# Fitting an antibody Fv to the helical face of a DUF2508 protein

A helical surface that mixes charged and hydrophobic side chains poses a double problem: a binder must cover the nonpolar patches while replacing the water it strips from the polar groups beside them. The target here, a DUF2508 domain-containing protein from Paenibacillus, presents such a surface. All structures and binding effects described are computed predictions, not measurements.

Target sequence: MVWWKWWNRRTREQQEQVVSEKMMLYREICAAKNDWENAHALFQEAVEADEVDYAIYMLEATEKRYDMLLKRAKRTNLSVLTLSA

Starting Fv: VH: EVQLVESGGGLVQPGGSLRLSCAASGYTFETYYMNWVRQAPGKGLEWMGWISSGPSTTIYADSVKGRFTFSLDTSKSTAYLQMNSLRAEDTAVYYCARSKFTRALEYWGQGTLVTVSS VL: DIQMTQSPSSLSASVGDRVTITCKASQNVNSYLAWYQQKPGKAPKALIYSASTLQSGVPYRFSGSGSGTDFTLTISSLQPEDFATYYCQQLYSKTLTFGQGTKVEIK

Backbone model:
């Protein structure tokens, strides 16, 4: 019985690590989406040509990061695609 | 293979309504902008606006603001164009087209004809 | 809105000719400009983005140049399949406006 409790604790720890990794990926995806939305706000406020260029680079970079994280989520079978539009 | 297929065009009376669909496949739907572009018979291209679900943003051209609504169903990879209070000058071929923010509209559907007449 | 004006509105040319089409923006668009080809009854096809970057699969006889307000599409040696209408589009502002088009016809 004591040995069985050690086996169950190790299995529980492995499950907790997988959940923690999925939670971290989920948080990264939410942050990336927010960063992409903030880049749109930057574009809306841009006035000078260099500011517009900077905002467009930020939009492209944040788009790419979001796409990359969604692909990683798909590989890890994380249900982040259930986030509402 | 990226594909866009418009549907829902047809004949409608002035003041009527119509909903167009754009079914998308072959790419990650959420990371691109869906544009609507129309072309009246014998005329040039008119950009109507775009919608995105990644950042939840929508832009309408002034000519359609208030009468037309864009929406997405990301679970079906489908964009919708709801047209209300249709006028004769809305007669056109309607296209959907995918883009990145500053790149060309690189993939287009085949277009669907909307005819507004009595 | 940023207005895009193409010149000429139409032109007649022979196979092998060098064709130049211009596009002028009402205000600065940096290099955020695209060119499209459209044949009758078909959807437009993207040729060039970022003023001078050729889309994958587009023949090298097509080239784009310019920045700011003045842009040029050049076809170095016109081919039979190049008879079409060409459009520019700015992608700098909130609203993405097209030029009125340039029709390239057989002389």
């Amino acid at each position: 019985m004591v040995w069985w409790k050690w086996w169950n604790r190790r299995t529980r720890e492995q499950q907790e690590q997988v959940v923690s990794e999925k939670m971290m990926l989920y948080r990264e995806i939410c942050a990336a989406k927010n960063d992409w939305e903030n880049a749109h706000a930057l574009f809306q406020e841009a006035v000078e040509a260099d500011e517009v260029d900077y905002a467009i680079y930020m939009l492209e970079a944040t788009e790419k990061r979001y796409d990359m994280l969604l692909k990683r989520a798909k590989r890890t079978n994380l249900s982040v695609l259930t986030l509402s539009a | 293979e990226v594909q866009l297929v418009e549907s829902g065009g047809g004949l409608v009376q002035p003041g009527g309504s119509l909903r167009l669909s754009c079914a998308a496949s072959g790419y990650t739907f959420e990371t691109y902008y869906m544009n609507w572009v129309r072309q009246a018979p014998g005329k040039g291209l008119e950009w109507m606006g775009w919608i995105s679900s990644g950042p939840s943003t929508t832009i309408y051209a002034d000519s359609v603001k208030g009468r037309f609504t864009f929406s997405l169903d990301t679970s079906k990879s489908t964009a919708y164009l709801q047209m209300n209070s249709l006028r004769a000058e809305d007669t056109a071929v309607y296209y959907c087209a995918r883009s990145k923010f500053t790149r060309a509209l690189e993939y287009w559907g085949q277009g669907t004809l909307v005819t507004v007449s009595s | 809105d940023i207005q895009m004006t193409q010149s000429p509105s139409s032109l007649s040319a022979s196979v092998g000719d060098r064709v130049t089409i211009t596009c002028k923006a009402s205000q600065n668009v940096n290099s955020y400009l695209a060119w499209y080809q459209q044949k009758p009854g078909k959807a437009p096809k993207a040729l060039i983005y970022s003023a001078s970057t050729l889309q994958s699969g587009v023949p090298y006889r097509f080239s784009g140049s310019g920045s700011g307000t003045d842009f040029t599409l050049t076809i170095s040696s016109l081919q039979p399949e190049d008879f079409a209408t060409y459009y520019c589009q700015q992608l700098y502002s909130k609203t993405l406006t097209f030029g009125q088009g340039t029709k390239v016809e057989i002389k």

Residues are numbered sequentially along each chain, not by an antibody convention. Initially, heavy-chain CDR-H1 and CDR-H2 meet target W36 and H40, CDR-H3 reaches target F43, I56 and L59, and the light chain lies near target D53.

## Round 1: heavy-chain P55Y + S56V

Scoring of heavy-chain P55Y + S56V places its predicted binding above that of the starting design, and it becomes the running best. The pose shifts, and these CDR-H2 neighbours trade roles. Y55 has no persistent contact, while V56, replacing a serine that only grazed target E37, takes over the proline's packing against target W36, E37 and H40. Heavy-chain F29 also reaches target L70 and K74, so the gain cannot be assigned to one residue.

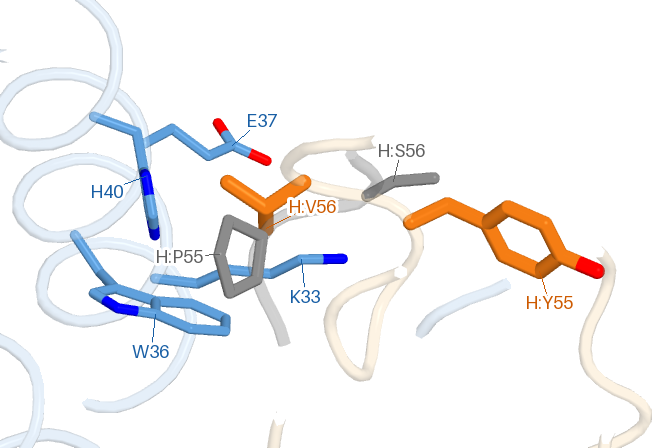
Heavy-chain P55Y + S56V near target K33, W36, E37 and H40, with old side chains gray, new ones orange and target residues blue. Throughout, dashed lines are the polar contacts of just the one model drawn; the text goes by what most predictions agree on, which may be fewer bonds.

## Round 2: heavy-chain I59L + light-chain Y32R

There is reason to expect that heavy-chain I59L + light-chain Y32R makes binding stronger, and both changes are kept. In CDR-L1, R32 preserves the tyrosine's packing on target I56 and adds a salt bridge to target E60. Arginine plausibly suits this boundary because its stem is nonpolar and its tip positive. Heavy-chain position 59 only brushes target Q44 before and after, although its contribution is not tested separately.

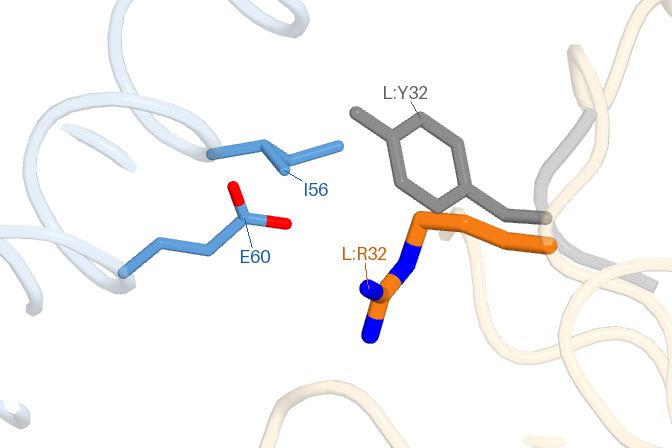
Light-chain Y32R beside target I56 and E60.

## Round 3: heavy-chain F29D + S52T + V56G

With heavy-chain F29D + S52T + V56G, the binder is predicted to bind more avidly, and all three are carried forward. In CDR-H1, D29 exchanges packing on target K74 and V80 for a salt bridge to K74. T52 keeps the serine's contact with target W36, extends to H40 and hydrogen-bonds to E37. G56 gives up the valine's packing, but the heavy-chain G54 backbone switches its hydrogen bond from target K33 to E37, and heavy-chain Y55 gains packing on K33. The glycine may let the loop settle around E37.

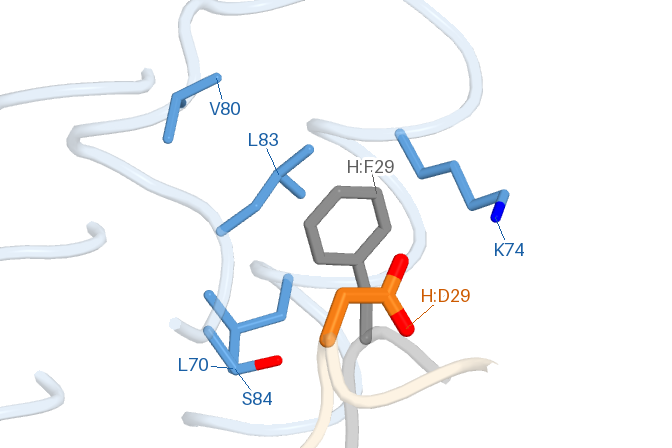
Heavy-chain F29D with target L70, K74, V80, L83 and S84.

## Round 4: heavy-chain Y55H + F101Y

The heavy-chain Y55H + F101Y variant shows much poorer predicted binding and is set aside. In the running best, Y55 lies across target K33, N34 and E37, hydrogen-bonding to N34 and, through a backbone bond, to E37. Histidine retains only the E37 packing. In CDR-H3, Y101 touches target F43 and L59 but loses the phenylalanine's contacts with I56 and E60 and its backbone bond to E63. Either the smaller ring or the added hydroxyl could be responsible.

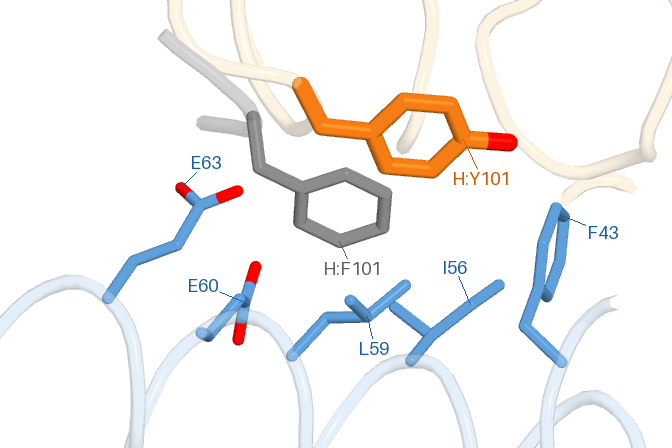
Heavy-chain F101Y among target F43, I56, L59, E60 and E63.

## Round 5: heavy-chain T52K

Scoring of heavy-chain T52K predicts binding far below the running best, so T52 stays. Lysine still packs on target W36 and H40 and turns the hydrogen bond with E37 into a salt bridge. Its neighbours pay, however: heavy-chain Y33 leaves target W36, G54 loses its bond to E37, and Y55 leaves N34. The long side chain probably disturbs more than its charge repays.

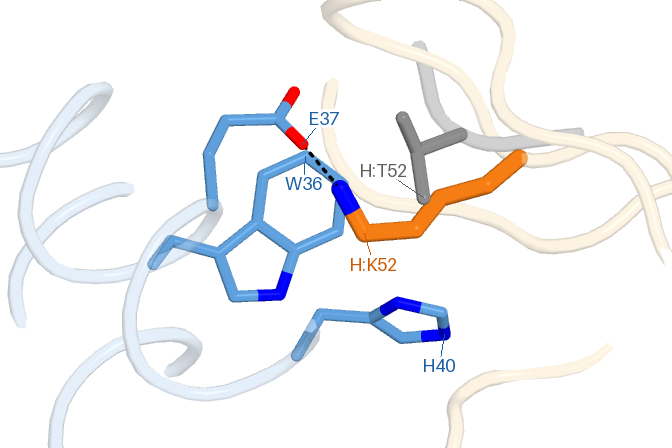
Heavy-chain T52K beside target W36, E37 and H40.

## Round 6: heavy-chain T52K + light-chain S93I

There is reason to expect that heavy-chain T52K + light-chain S93I makes binding weaker, and neither is retained. K52 again pairs with target E37 at the cost of the same neighbouring contacts. In CDR-L3, isoleucine, like serine, only skims target F43. The decline is milder than with T52K alone, a difference these contacts leave unexplained.

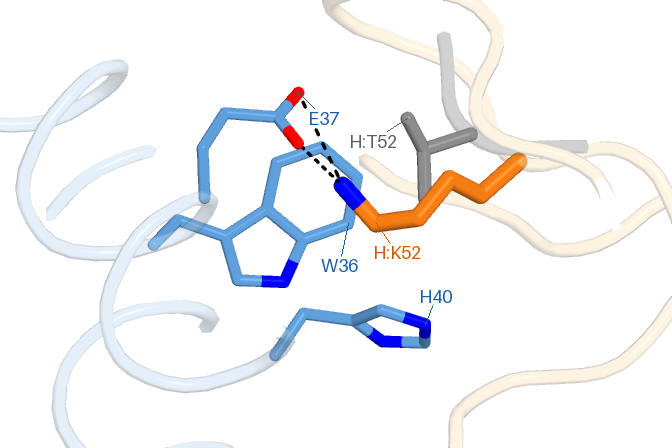
Heavy-chain T52K with target W36, E37 and H40.

## Round 7: heavy-chain Y55F + T58R

With heavy-chain Y55F + T58R, the binder is predicted to bind far less avidly, leaving the running best in place. F55 keeps the ring's packing but lacks the hydroxyl to bond with target N34. R58 loses the threonine's backbone hydrogen bond to target Q44, and heavy-chain G54 loses its bond to E37. The combined loss of polar anchors along CDR-H2 is a likely cause.

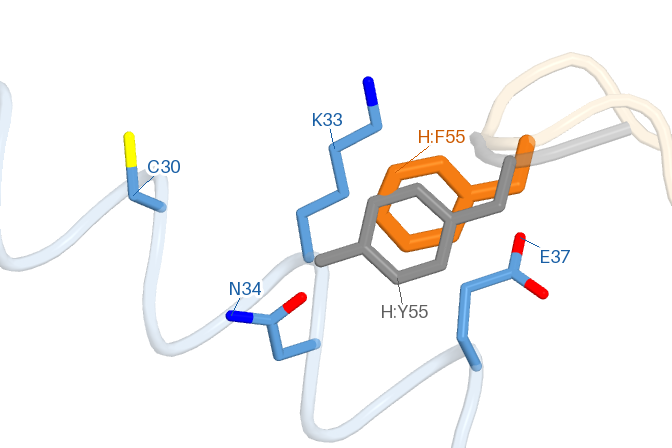
Heavy-chain Y55F against target C30, K33, N34 and E37.

## Round 8: heavy-chain Y55P

The heavy-chain Y55P variant shows poorer predicted binding and is dropped. Restoring the original proline gives packing on target K33, W36 and E37 but no contact with N34, and heavy-chain positions 52, 54 and 55 all lose their hydrogen bonds to E37. This isolated change supports tyrosine in the remodelled loop, probably for both its own contacts and the backbone shape it allows.

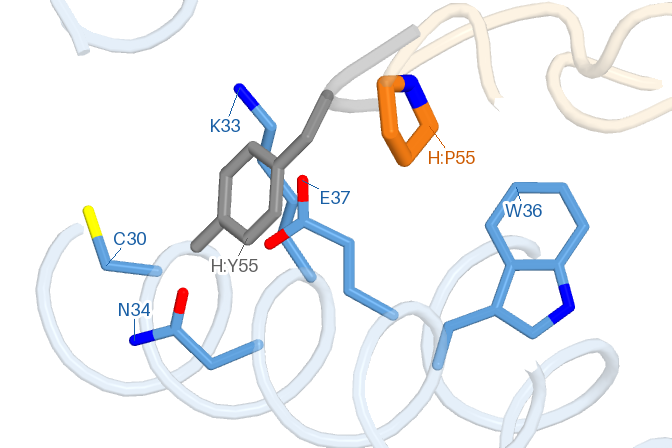
Heavy-chain Y55P near target C30, K33, N34, W36 and E37.

## Round 9: heavy-chain Y32L + G54R

Scoring of heavy-chain Y32L + G54R puts its predicted binding far below the running best, and it is discarded. No reliable pose emerges, so new contacts cannot be described. Beforehand, Y32 only grazes target W36, while the G54 backbone bonds to target E37. Arginine may not fit that close approach, though the leucine could also unsettle CDR-H1.

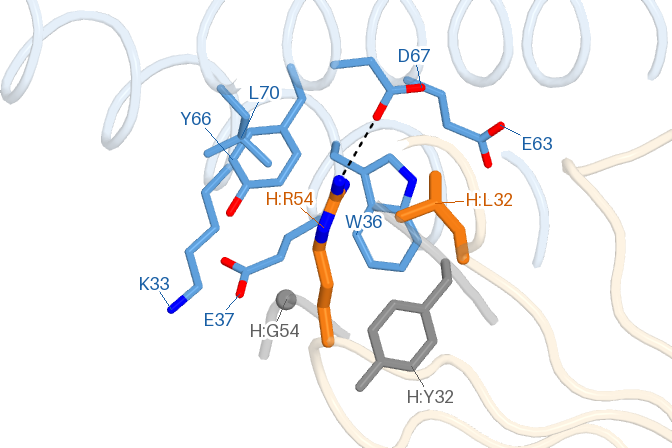
Heavy-chain Y32L + G54R with target K33, W36, E37, E63, Y66, D67 and L70.

## Round 10: heavy-chain T28P + G54A

There is reason to expect that heavy-chain T28P + G54A makes binding much weaker, so the pair is not kept. Position 28 has no lasting target contact as either residue. A54 gains packing on target K33 and W36 but forfeits the backbone bond to E37. Together with round 9, this suggests that position 54 needs glycine, although proline's effect on CDR-H1 is not separated.

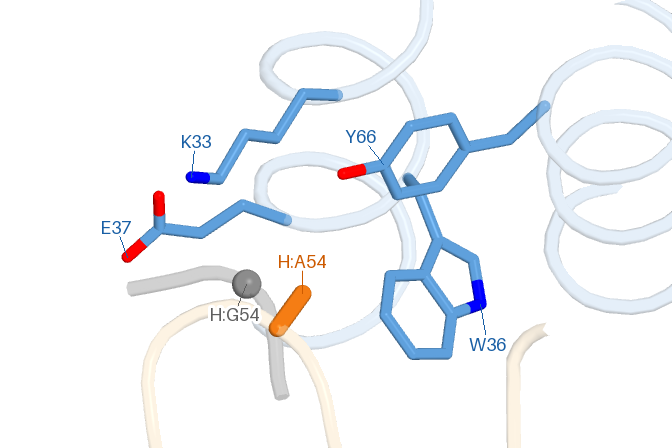
Heavy-chain G54A beside target K33, W36, E37 and Y66.

## Round 11: heavy-chain Y55F + K100R + T102S

With heavy-chain Y55F + K100R + T102S, the binder is expected to bind far less avidly, and the running best stands. F55 again lacks the bond to target N34. In CDR-H3, R100 adds a salt bridge with target E63 to the lysine's bridge with D67, while S102 loses a faint contact with E60. Heavy-chain T31 also stops packing on target D67. The extra ion pair does not rescue the combination, and the missing hydroxyl is a suspect shared with round 7.

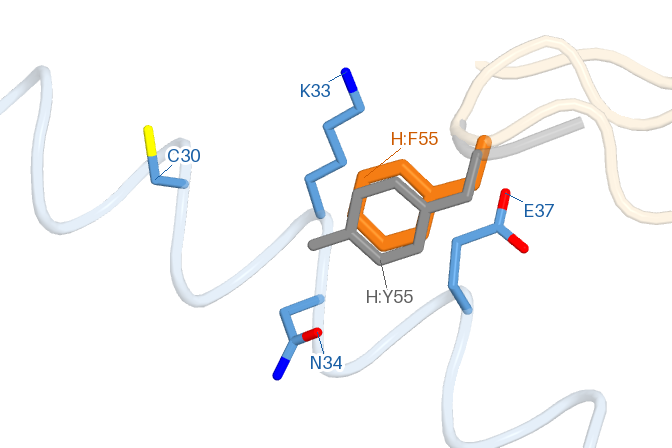
Heavy-chain Y55F near target C30, K33, N34 and E37.

## Round 12: heavy-chain Y33G + F101Y + light-chain Y92Q

The heavy-chain Y33G + F101Y + light-chain Y92Q variant shows much poorer predicted binding and is set aside. Its placement on the target is uncertain. In the running best, heavy-chain Y33 packs on target W36 and H40 and bonds to H40, while light-chain Y92 covers target V52 and I56 and bonds to D53. Removing both rings while altering F101 probably disturbs three anchors at once.

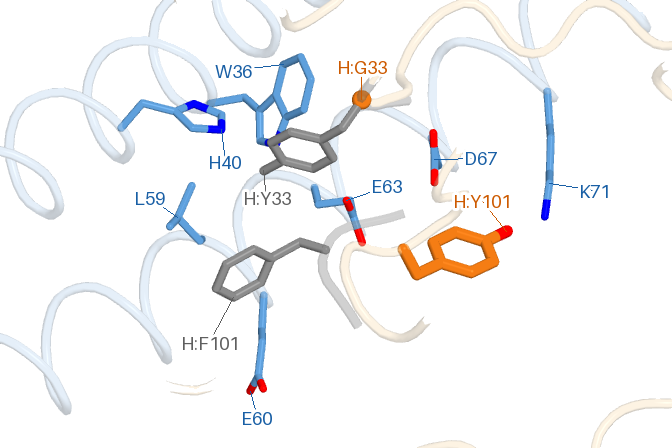
Heavy-chain Y33G + F101Y, laid onto the earlier design's pose, with target W36, H40, L59, E60, E63, D67 and K71.

## Round 13: light-chain T95S

Scoring of light-chain T95S places its predicted binding above the running best, which it replaces. Neither threonine nor serine at this CDR-L3 position holds a contact with the target, so the interface offers no explanation. Losing a methyl group might ease the loop's conformation, but that is conjecture.

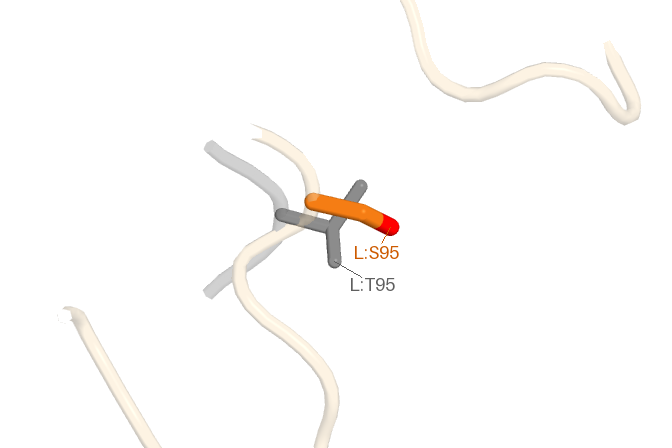
Light-chain T95S, with no target residue near enough to be drawn.

## Round 14: heavy-chain Y33V + light-chain Y92P + S93F

There is reason to expect that heavy-chain Y33V + light-chain Y92P + S93F makes binding much weaker, and none is retained. V33 loses the contacts with target W36 and H40. P92 loses target V52 and D53 and only brushes I56, while F93, like the serine, hardly reaches F43. Light-chain R32 gains a salt bridge to target D53, but heavy-chain hydrogen bonds to N34, Q44 and E63 disappear. The smaller residues apparently cannot fill in for the two tyrosines.

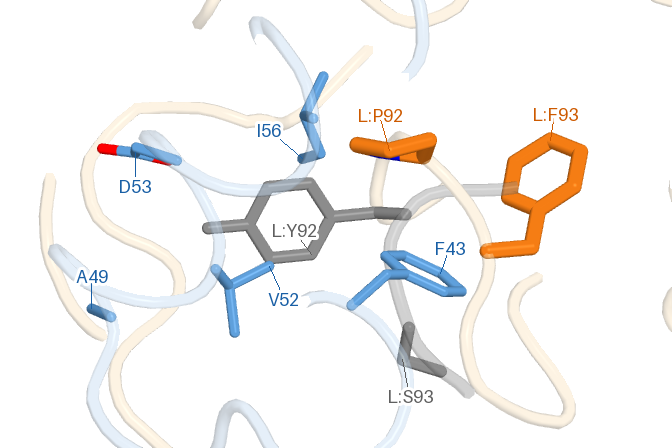
Light-chain Y92P + S93F with target F43, A49, V52, D53 and I56.

## Round 15: heavy-chain Y33F + L59K

With heavy-chain Y33F + L59K, the binder is predicted to bind far less avidly, and the pair is discarded. The complex cannot be modelled with confidence. Phenylalanine removes the hydroxyl available to target H40, and lysine puts a charge where leucine now packs on target Q44. Either could matter, though every variant lacking Y33 fares poorly.

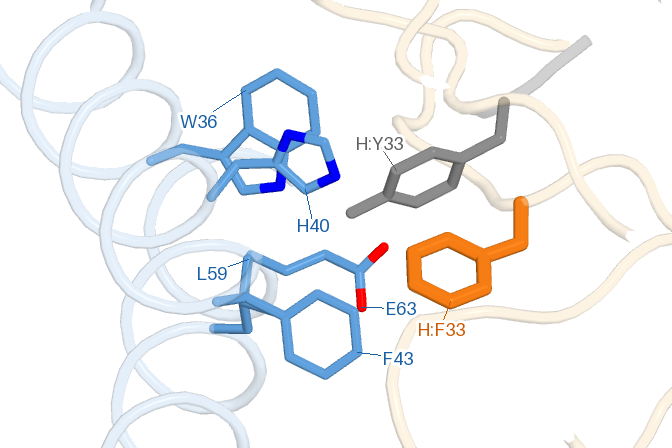
Heavy-chain Y33F with target W36, H40, F43, L59 and E63.

## The resulting design

The overall best comes from round 13. It carries heavy-chain F29D + S52T + P55Y + S56G + I59L and light-chain Y32R + T95S. Its predicted binding is far better than the start's, and its interface is modelled with confidence.

Final Fv: VH: EVQLVESGGGLVQPGGSLRLSCAASGYTDETYYMNWVRQAPGKGLEWMGWITSGYGTTLYADSVKGRFTFSLDTSKSTAYLQMNSLRAEDTAVYYCARSKFTRALEYWGQGTLVTVSS VL: DIQMTQSPSSLSASVGDRVTITCKASQNVNSRLAWYQQKPGKAPKALIYSASTLQSGVPYRFSGSGSGTDFTLTISSLQPEDFATYYCQQLYSKSLTFGQGTKVEIK

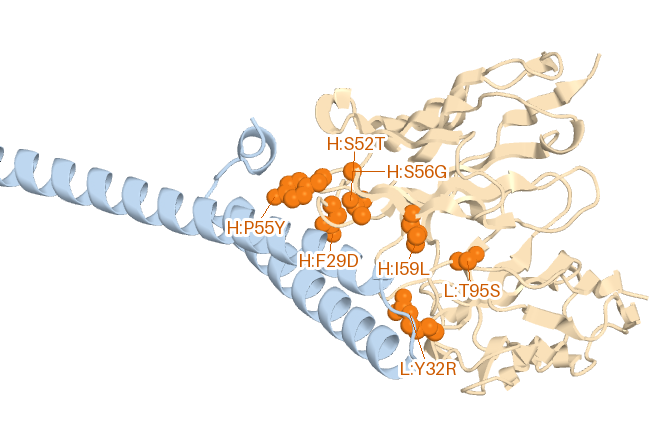
The final complex, with the target pale blue, the binder pale orange and side chains that differ from the start shown as orange spheres.

## What this target wants

Around target K33, N34, W36, E37 and H40, the predictions favor aromatic packing combined with hydrogen bonds. Heavy-chain Y33 and Y55 supply both, while a compact T52 and the G54 backbone, in a loop that includes G56, engage E37. Single changes support T52 and Y55; the other preferences here rest on combinations.

The hydrophobic patch of target F43, V52, I56 and L59 favors rings, namely heavy-chain F101 and light-chain Y92, the latter also bonding to D53. The acidic edge suits positive side chains, with light-chain R32 at target E60 and heavy-chain K100 at D67. Target Q44 is held by the heavy-chain T58 backbone, heavy-chain L59 and light-chain K94. Serine is preferred to threonine at light-chain position 95, for reasons that remain unclear.

The predictions discourage lysine at heavy-chain position 52, a side chain at 54, a hydroxyl on F101, and shrinking the interface tyrosines or removing their hydroxyls. Above all, they weigh against gaining one salt bridge at the expense of the packing and hydrogen bonds around it.